# Mutations in a minibinder designed against rat tyrosine-protein phosphatase non-receptor type 1

The target was the phosphatase domain of tyrosine-protein phosphatase non-receptor type 1 from Rattus norvegicus.

Target sequence: MEKEFEQIDKAGNWAAIYQDIRHEASDFPCRIAKLPKNKNRNRYRDVSPFDHSRIKLHQEDNDYINASLIKMEEAQRSYILTQGPLPNTCGHFWEMVWEQKSRGVVMLNRIMEKGSLKCAQYWPQKEEKEMVFDDTNLKLTLISEDVKSYYTVRQLELENLATQEAREILHFHYTTWPDFGVPESPASFLNFLFKVRESGSLSPEHGPIVVHCSAGIGRSGTFCLADTCLLLMDKRKDPSSVDIKKVLLEMRRFRMGLIQTADQLRFSYLAVIEG

Starting minibinder sequence: MSKLLKEFKEFARRLSKKYGLSEDQREEIESRFERLYDYLLDSPNATEEDAQLWAVDYFIFRIGKSLKGGALEEAVEEIKNFLRYVVENRKELL

Computed backbone of the complex, before any changes:
Amino acid sequence: MEKEFEQIDKAGNWAAIYQDIRHEASDFPCRIAKLPKNKNRNRYRDVSPFDHSRIKLHQEDNDYINASLIKMEEAQRSYILTQGPLPNTCGHFWEMVWEQKSRGVVMLNRIMEKGSLKCAQYWPQKEEKEMVFDDTNLKLTLISEDVKSYYTVRQLELENLATQEAREILHFHYTTWPDFGVPESPASFLNFLFKVRESGSLSPEHGPIVVHCSAGIGRSGTFCLADTCLLLMDKRKDPSSVDIKKVLLEMRRFRMGLIQTADQLRFSYLAVIEG
Amino acid sequence: MSKLLKEFKEFARRLSKKYGLSEDQREEIESRFERLYDYLLDSPNATEEDAQLWAVDYFIFRIGKSLKGGALEEAVEEIKNFLRYVVENRKELL
């Protein structure tokens, strides 16, 4: 892996390696995402969940959300990758968190980046200003917020108003991904990943962790690729047997477009190597 | 709105009008170009070829099958020329 990284970096071949991944990647139907009634549920018309792996909301009206279950069989870890919620899909987002029994939400973007809104404000910013999602009958309250230099951890309470059952949800917000390029070093990103792991939010006793950025494929793909590769390196006890490109291609069987740039691919290699 | 995003929207509009694309197809093209803007910011060293592969394959796959014969080839060439312009003028447009 380190030798492969050095060879690619020395030859300047990251773009070529990335293009090979794009050509080899799976292509499956996204018929449900493309239905006219679902047009306003998609942030980007060119990013859609595959039919076979989409998360279905447990409701009779319209079960569509732009979210995919990434199920890594060998690593025995699952993730839900989704877009940053739209103003009209925040209730659907929290319905999914509830129904899938997720413990944690990982957010890898800021609400505004590059001069544009990339995500709705889907969680309450003040403890006294809870959010109620009337369409899905859920209430969300900010319990506490711990702001660090490059990420923020929030404790949220999600209540199902129909049953009055409430759960704690941990919100892990990586706040320092640059507007331009990728981070120069993976150190803060890896530390963030390890904080998410230490919380138990990735543990199998909970439903899959929910991971998003704006489209739910670039930074989100980087997070999950790094986590899975590091798990496989520990599980196999042979780090050299882990092929990042093969792991990424397996993940792309569940959601299109994971890792959006050659620089993100290179960053993913760095993160796994230093991990 | 950035200068480049305005250029992308205008190009998508012209392309849609010239080739008779539906409103849904025009919106798909605009969405792809909005993400291309993010791609170019995320990849300051991306070449013309990188941008062309990123955008053109999507166009062919998602939209191009509604175009007859030579029209697809013309549209692809227009997209490639536009992307060359964008990459060559990246500093001024971003």

All structures and outcomes below were computed, and none has been tested experimentally.

## Round 1: D42S and F61W

Combining D42S and F61W gave a variant that ranked far lower than the starting design, which remained the template. D42, on the binder's second helix, had formed a salt bridge with target K114, while F61, on the third helix, had only grazed target D27. Serine removed a charge and tryptophan added bulk, but the variant could not be placed reliably on the target, and the effects of the two mutations could not be separated.

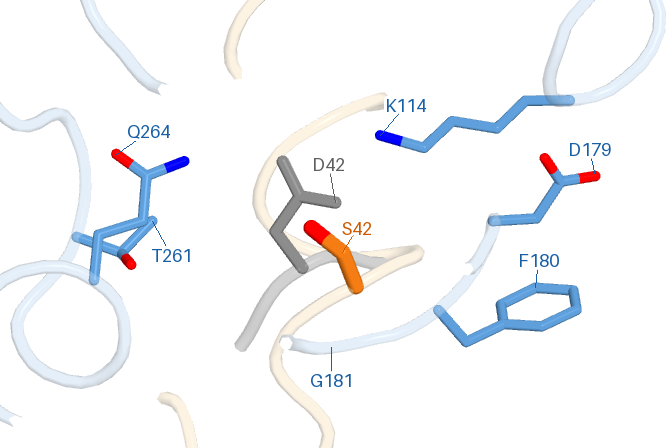
D42S overlaid on the template's pose near target K114, F180 and G181, with the old side chain gray, the new one orange and target residues blue. Each close-up shows one of several predicted models, with close polar atoms joined by dashes; the description keeps to bonds found in a majority of the models.

## Round 2: E28Y and E34K

The E28Y and E34K variant ranked far lower than the template and was discarded. Both sites lay on the second helix, where E28 had paired with target K34 and rested against target R45, and E34 had lightly touched target Y44. No dependable binding mode emerged. Removing acidic side chains and adding a lysine probably suited this basic patch poorly.

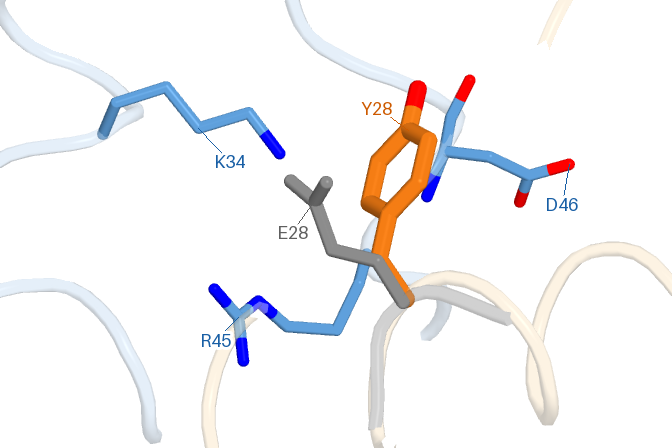
E28Y overlaid on the template's pose, with target K34, R45 and D46.

## Round 3: D42S

On its own, D42S ranked lower, so the template was unchanged. A short, neutral serine could not reproduce the aspartate's salt bridge to target K114, and the variant's position on the target was uncertain. The starting design appeared to depend in part on that charge pair.

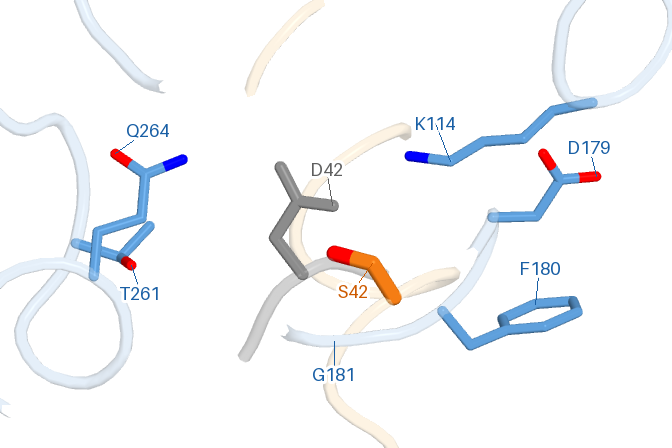
D42S beside target K114, D179, F180 and G181.

## Round 4: Y37K, D42F, W54H and D57T

Together, Y37K, D42F, W54H and D57T ranked far lower and were not kept. On the second helix, Y37 had brushed target K114 and D42 had paired with it. On the third, W54 had made a backbone hydrogen bond to target R22, which D57 touched lightly. The variant lacked a reliable pose. Losing acidic groups near these basic residues and placing a lysine near K114 may have contributed, although no single mutation could be blamed.

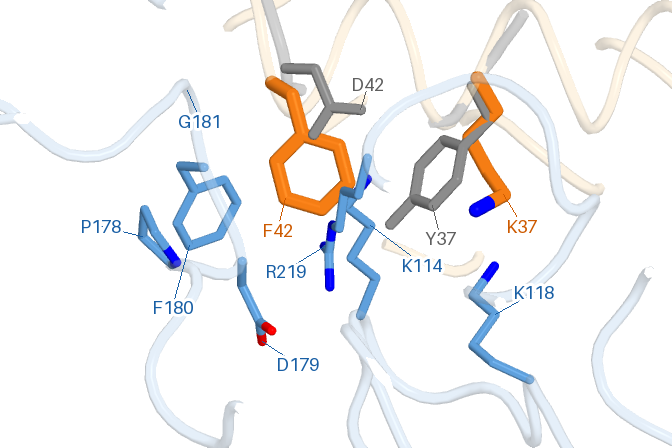
D42F and Y37K overlaid on the template's pose, near target K114, K118 and F180.

## Round 5: Y58W

Y58W ranked far higher and became the new template. The tyrosine, on the third helix, had lain against target D46, whereas the tryptophan made only glancing contact with target R22 and D46. Its direct contacts therefore did not explain the gain.

The second helix also changed its contacts. Binder S31 gained a hydrogen bond to the backbone of target D46, binder E27 settled against target R45, and binder E28 shifted its packing from target R45 to K34. Binder R35 lost contact with target V47, and binder D38 lost a backbone hydrogen bond to target K114. The larger ring may have acted indirectly, by adjusting how the helices sat on the target.

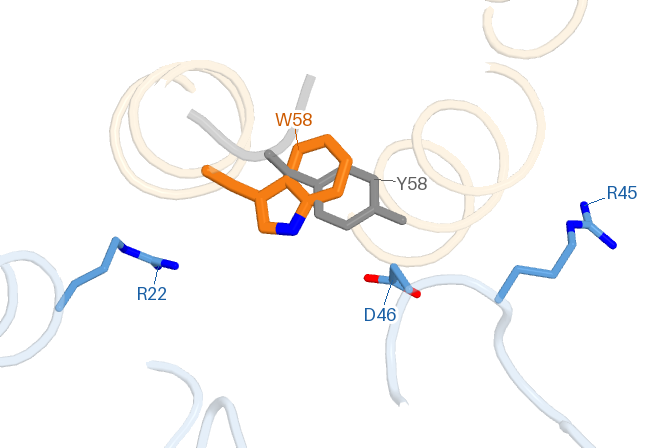
Y58W with target R22, R45 and D46.

## Round 6: S43N and F61W

With S43N and F61W added, the design ranked higher, and both mutations were carried forward. S43, in the loop after the second helix, had made no consistent target contact, and the asparagine only skimmed target F180 and G181. In the template, F61 had rested against target D27. The tryptophan kept that contact, extended across target R22 and formed a hydrogen bond to the backbone of target A25.

Elsewhere, binder E28 came to lie against target D46 and binder E30 against target R45, while binder K65 lost a salt bridge to target D27. Tryptophan offers a broader face than phenylalanine and a ring NH that can donate a hydrogen bond, making F61W the likelier contributor, though it was not tested alone. It had also been part of the lower-ranked pair in round 1, with a different partner and template.

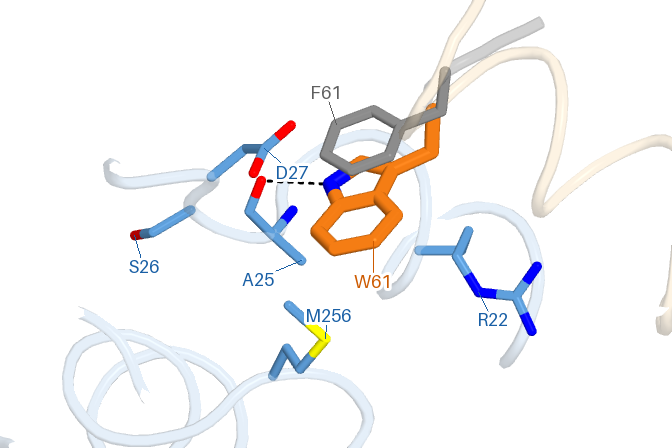
F61W with target R22, A25, S26 and D27.

## Round 7: S31Y and L53T

The pair S31Y and L53T ranked far lower, leaving the template in place. S31, midway along the second helix, had nestled against target R45 and D46, hydrogen bonding to the backbone of both and to the D46 side chain. L53, on the third helix, had covered target A15, Y18 and Q19. The variant could not be docked with confidence. Tyrosine was probably too large for the serine's site, and threonine offered less nonpolar surface than leucine, so either could have been responsible.

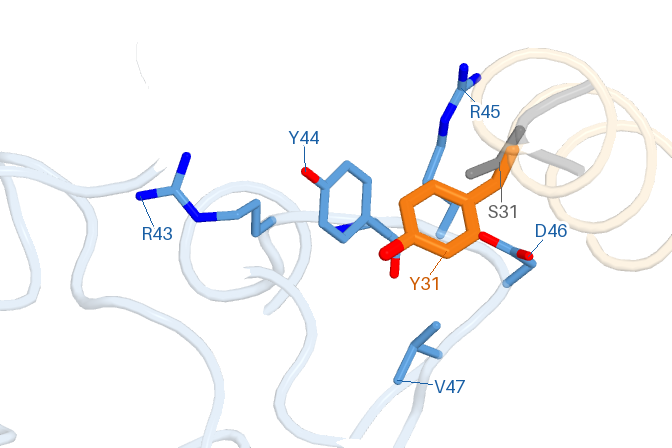
S31Y overlaid on the template's pose, with target Y44, R45 and D46.

## Round 8: R26F, D42S, Q52I and A55M

A variant carrying R26F, D42S, Q52I and A55M ranked higher and replaced the template. Position 26 on the second helix and positions 52 and 55 on the third made no persistent target contact before or after mutation. At position 42, the salt bridge to target K114 gave way to a hydrogen bond with the same lysine, and a backbone-to-backbone hydrogen bond formed with target G181. Binder E30 no longer lay against target R45.

Because D42S alone had ranked lower on the starting design, its value here was uncertain. Earlier mutations may have made serine acceptable, or the new hydrophobic residues may have stabilized the binder itself. The gain could be assigned only to the set.

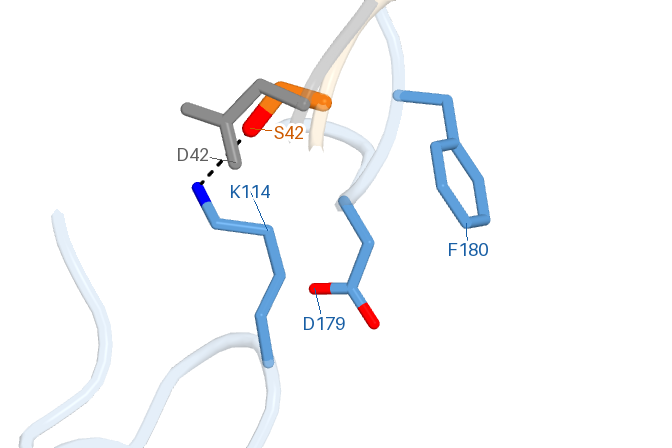
D42S with target K114, D179 and F180.

## Round 9: E28D

E28D ranked far lower and was rejected. The glutamate had formed a salt bridge with target K34 and lain against both K34 and D46, whereas the aspartate variant had no well-defined pose. Aspartate keeps the charge but is one methylene shorter and less favorable in a helix. Together with the tyrosine variant in round 2, this suggested that the site needed both a negative charge and glutamate's reach.

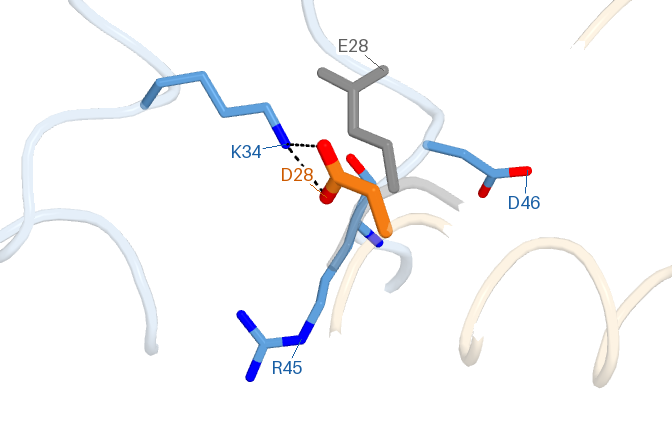
E28D with target K34, R45 and D46.

## Round 10: S31H

The single mutation S31H also ranked far lower than the template, which was retained. Serine's close hydrogen bonding to target R45 and D46 was replaced by an uncertain pose. Histidine can form hydrogen bonds too, so the likely difficulty was fitting its ring where the helix approached the target backbone so closely.

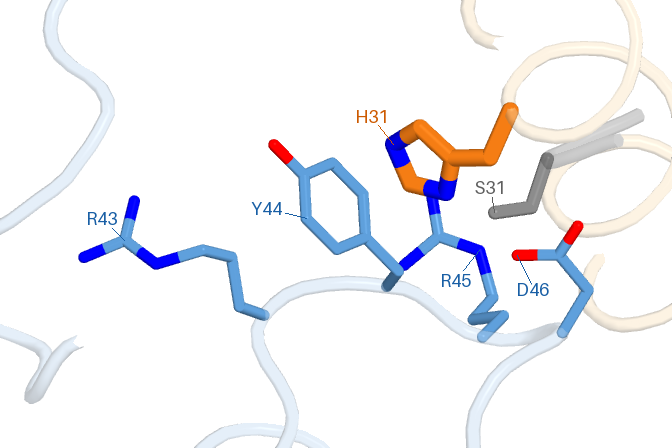
S31H with target Y44, R45 and D46.

## Round 11: R35K

Introducing R35K produced a design that ranked far lower, and arginine was kept. From the second helix, R35 had lain against target Y44 and D46, formed a salt bridge with D46 and hydrogen bonded to target Q260. The lysine variant could not be positioned reliably. Charge alone seemed insufficient, probably because arginine's flat guanidinium group can engage several partners in a way that lysine's amine cannot.

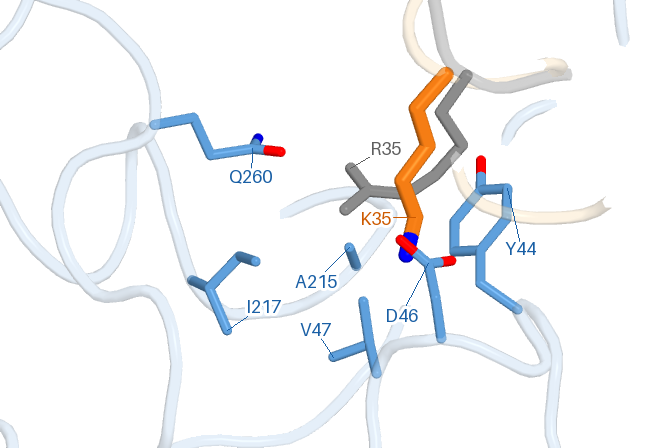
R35K overlaid on the template's pose, with target Y44, D46 and Q260.

## Round 12: L53Y

L53Y ranked far lower and was not adopted. The leucine had contacted A15, Y18 and Q19 on a target helix. Tyrosine kept A15 and Q19 and made a backbone hydrogen bond to target R22, but it lost Y18, and binder W61 lost its packing against R22. Leucine's branched, nonpolar shape apparently fitted this surface better, and the rigid ring may have disturbed contacts farther along the third helix.

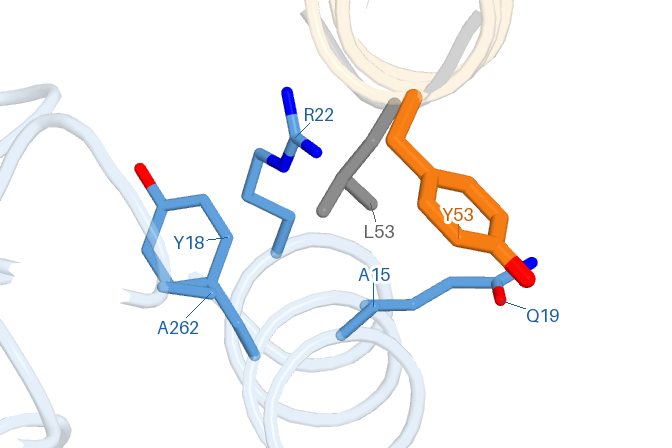
L53Y with target A15, Y18, Q19 and R22.

## Round 13: S31P and S42F

The combination of S31P and S42F ranked far lower, so the template stood. Both serines had formed hydrogen bonds, S31 with target R45 and D46, and S42 with target K114 and G181. No trustworthy pose was obtained. Proline lacks a hydroxyl and tends to distort helices, while phenylalanine put a large nonpolar group beside K114. Their separate effects were unknown.

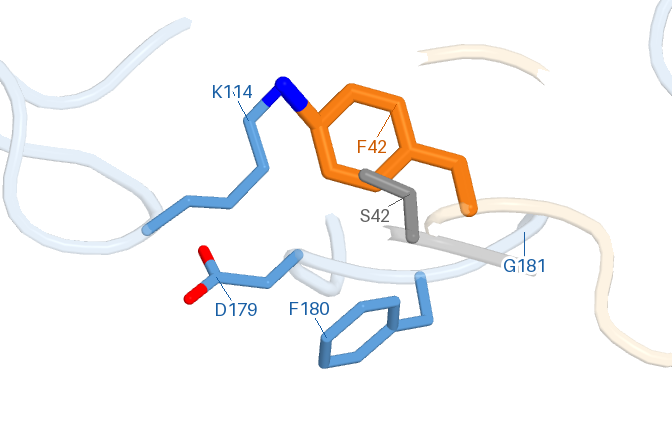
S42F with target K114, F180 and G181.

## Round 14: K65E

Reversing a charge with K65E ranked lower, and the lysine was retained. K65, on the third helix, had made only marginal contact with target D27, and the glutamate made no lasting contact at all. So small a change in contacts explained little, but replacing an attraction to D27 with a repulsion could have mattered even at a distance.

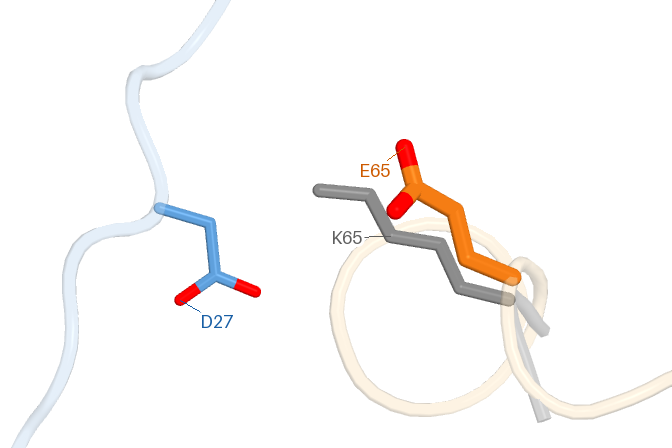
K65E and target D27.

## Round 15: R32L and R35K

Mutating R32L and R35K together ranked far lower and left the template unchanged. Both arginines on the second helix had formed salt bridges with target D46, although R32 also sat near the like-charged target R22. Leucine would have removed that repulsion along with its salt bridge, but the variant's placement was unreliable. R35K alone had already caused a large drop, so the effect of R32L remained unresolved.

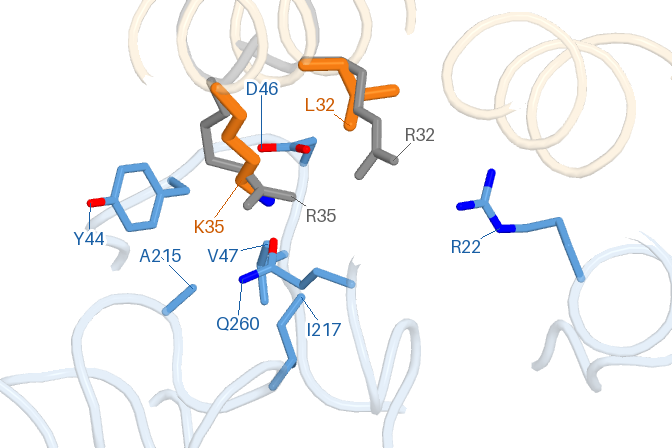
R35K and R32L overlaid on the template's pose, with target R22, Y44, D46 and Q260.

## Round 16: E28Y, S31L, R35H and N43T

The set E28Y, S31L, R35H and N43T ranked far lower and was discarded. Binder E28, S31 and R35 had all contacted target D46, with E28 also pairing with target K34 and R35 reaching target Q260. Binder N43 had merely grazed target G181. No clear binding mode was found, consistent with the earlier sensitivity of positions 28, 31 and 35, though the individual contributions could not be distinguished.

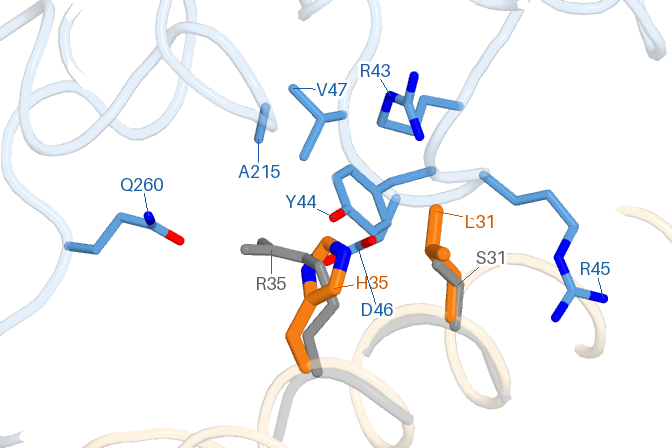
R35H and S31L overlaid on the template's pose, with target R45, D46 and Q260.

## The final design

The best design was the template from round 8, which carried R26F, D42S, S43N, Q52I, A55M, Y58W and F61W. It ranked far higher than the starting design, and its interface was predicted with confidence.

Final minibinder sequence: MSKLLKEFKEFARRLSKKYGLSEDQFEEIESRFERLYDYLLSNPNATEEDAILWMVDWFIWRIGKSLKGGALEEAVEEIKNFLRYVVENRKELL

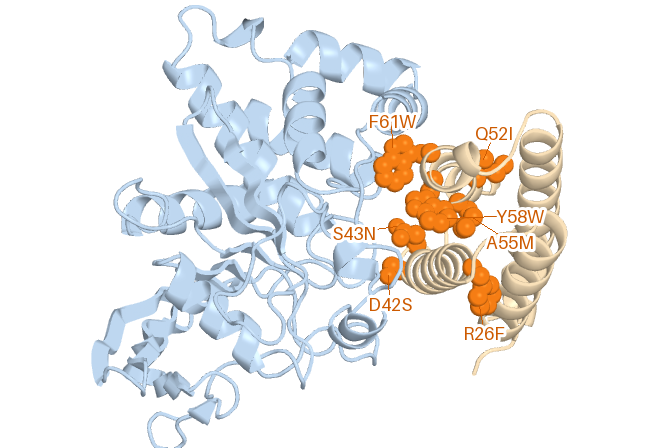
The final complex, with the target pale blue, the binder pale orange and side chains that differ from the start shown as orange spheres.

## What the predictions favored on this target

The predictions favored a helix held closely against the target loop containing Y44, R45 and D46. This called for a full-length glutamate at binder position 28 to reach target K34, a small hydrogen-bonding serine at 31, and an arginine at 35 to link target D46 and Q260. Binder R32 also paired with D46. Around this core, binder E27, E30, E34 and D38 met target K39, R45, K114 and K118, although these pairs were not tested individually. Position 42 carried a small polar residue beside target K114, with serine appearing in a higher-ranked design only alongside other mutations.

On the third helix, the predictions favored leucine at 53 against target A15, Y18 and Q19, tryptophan at 58, and probably tryptophan at 61 across target R22, S26 and D27. Binder R62 paired with target D27, and lysine was preferred to glutamate at nearby position 65.

The changes to avoid were a shorter acid at 28, a bulky residue at 31, lysine at 35, tyrosine at 53 and a negative charge at 65. At positions 28 and 35, preserving charge was not enough, and predicted binding appeared to depend on side-chain length and shape as well.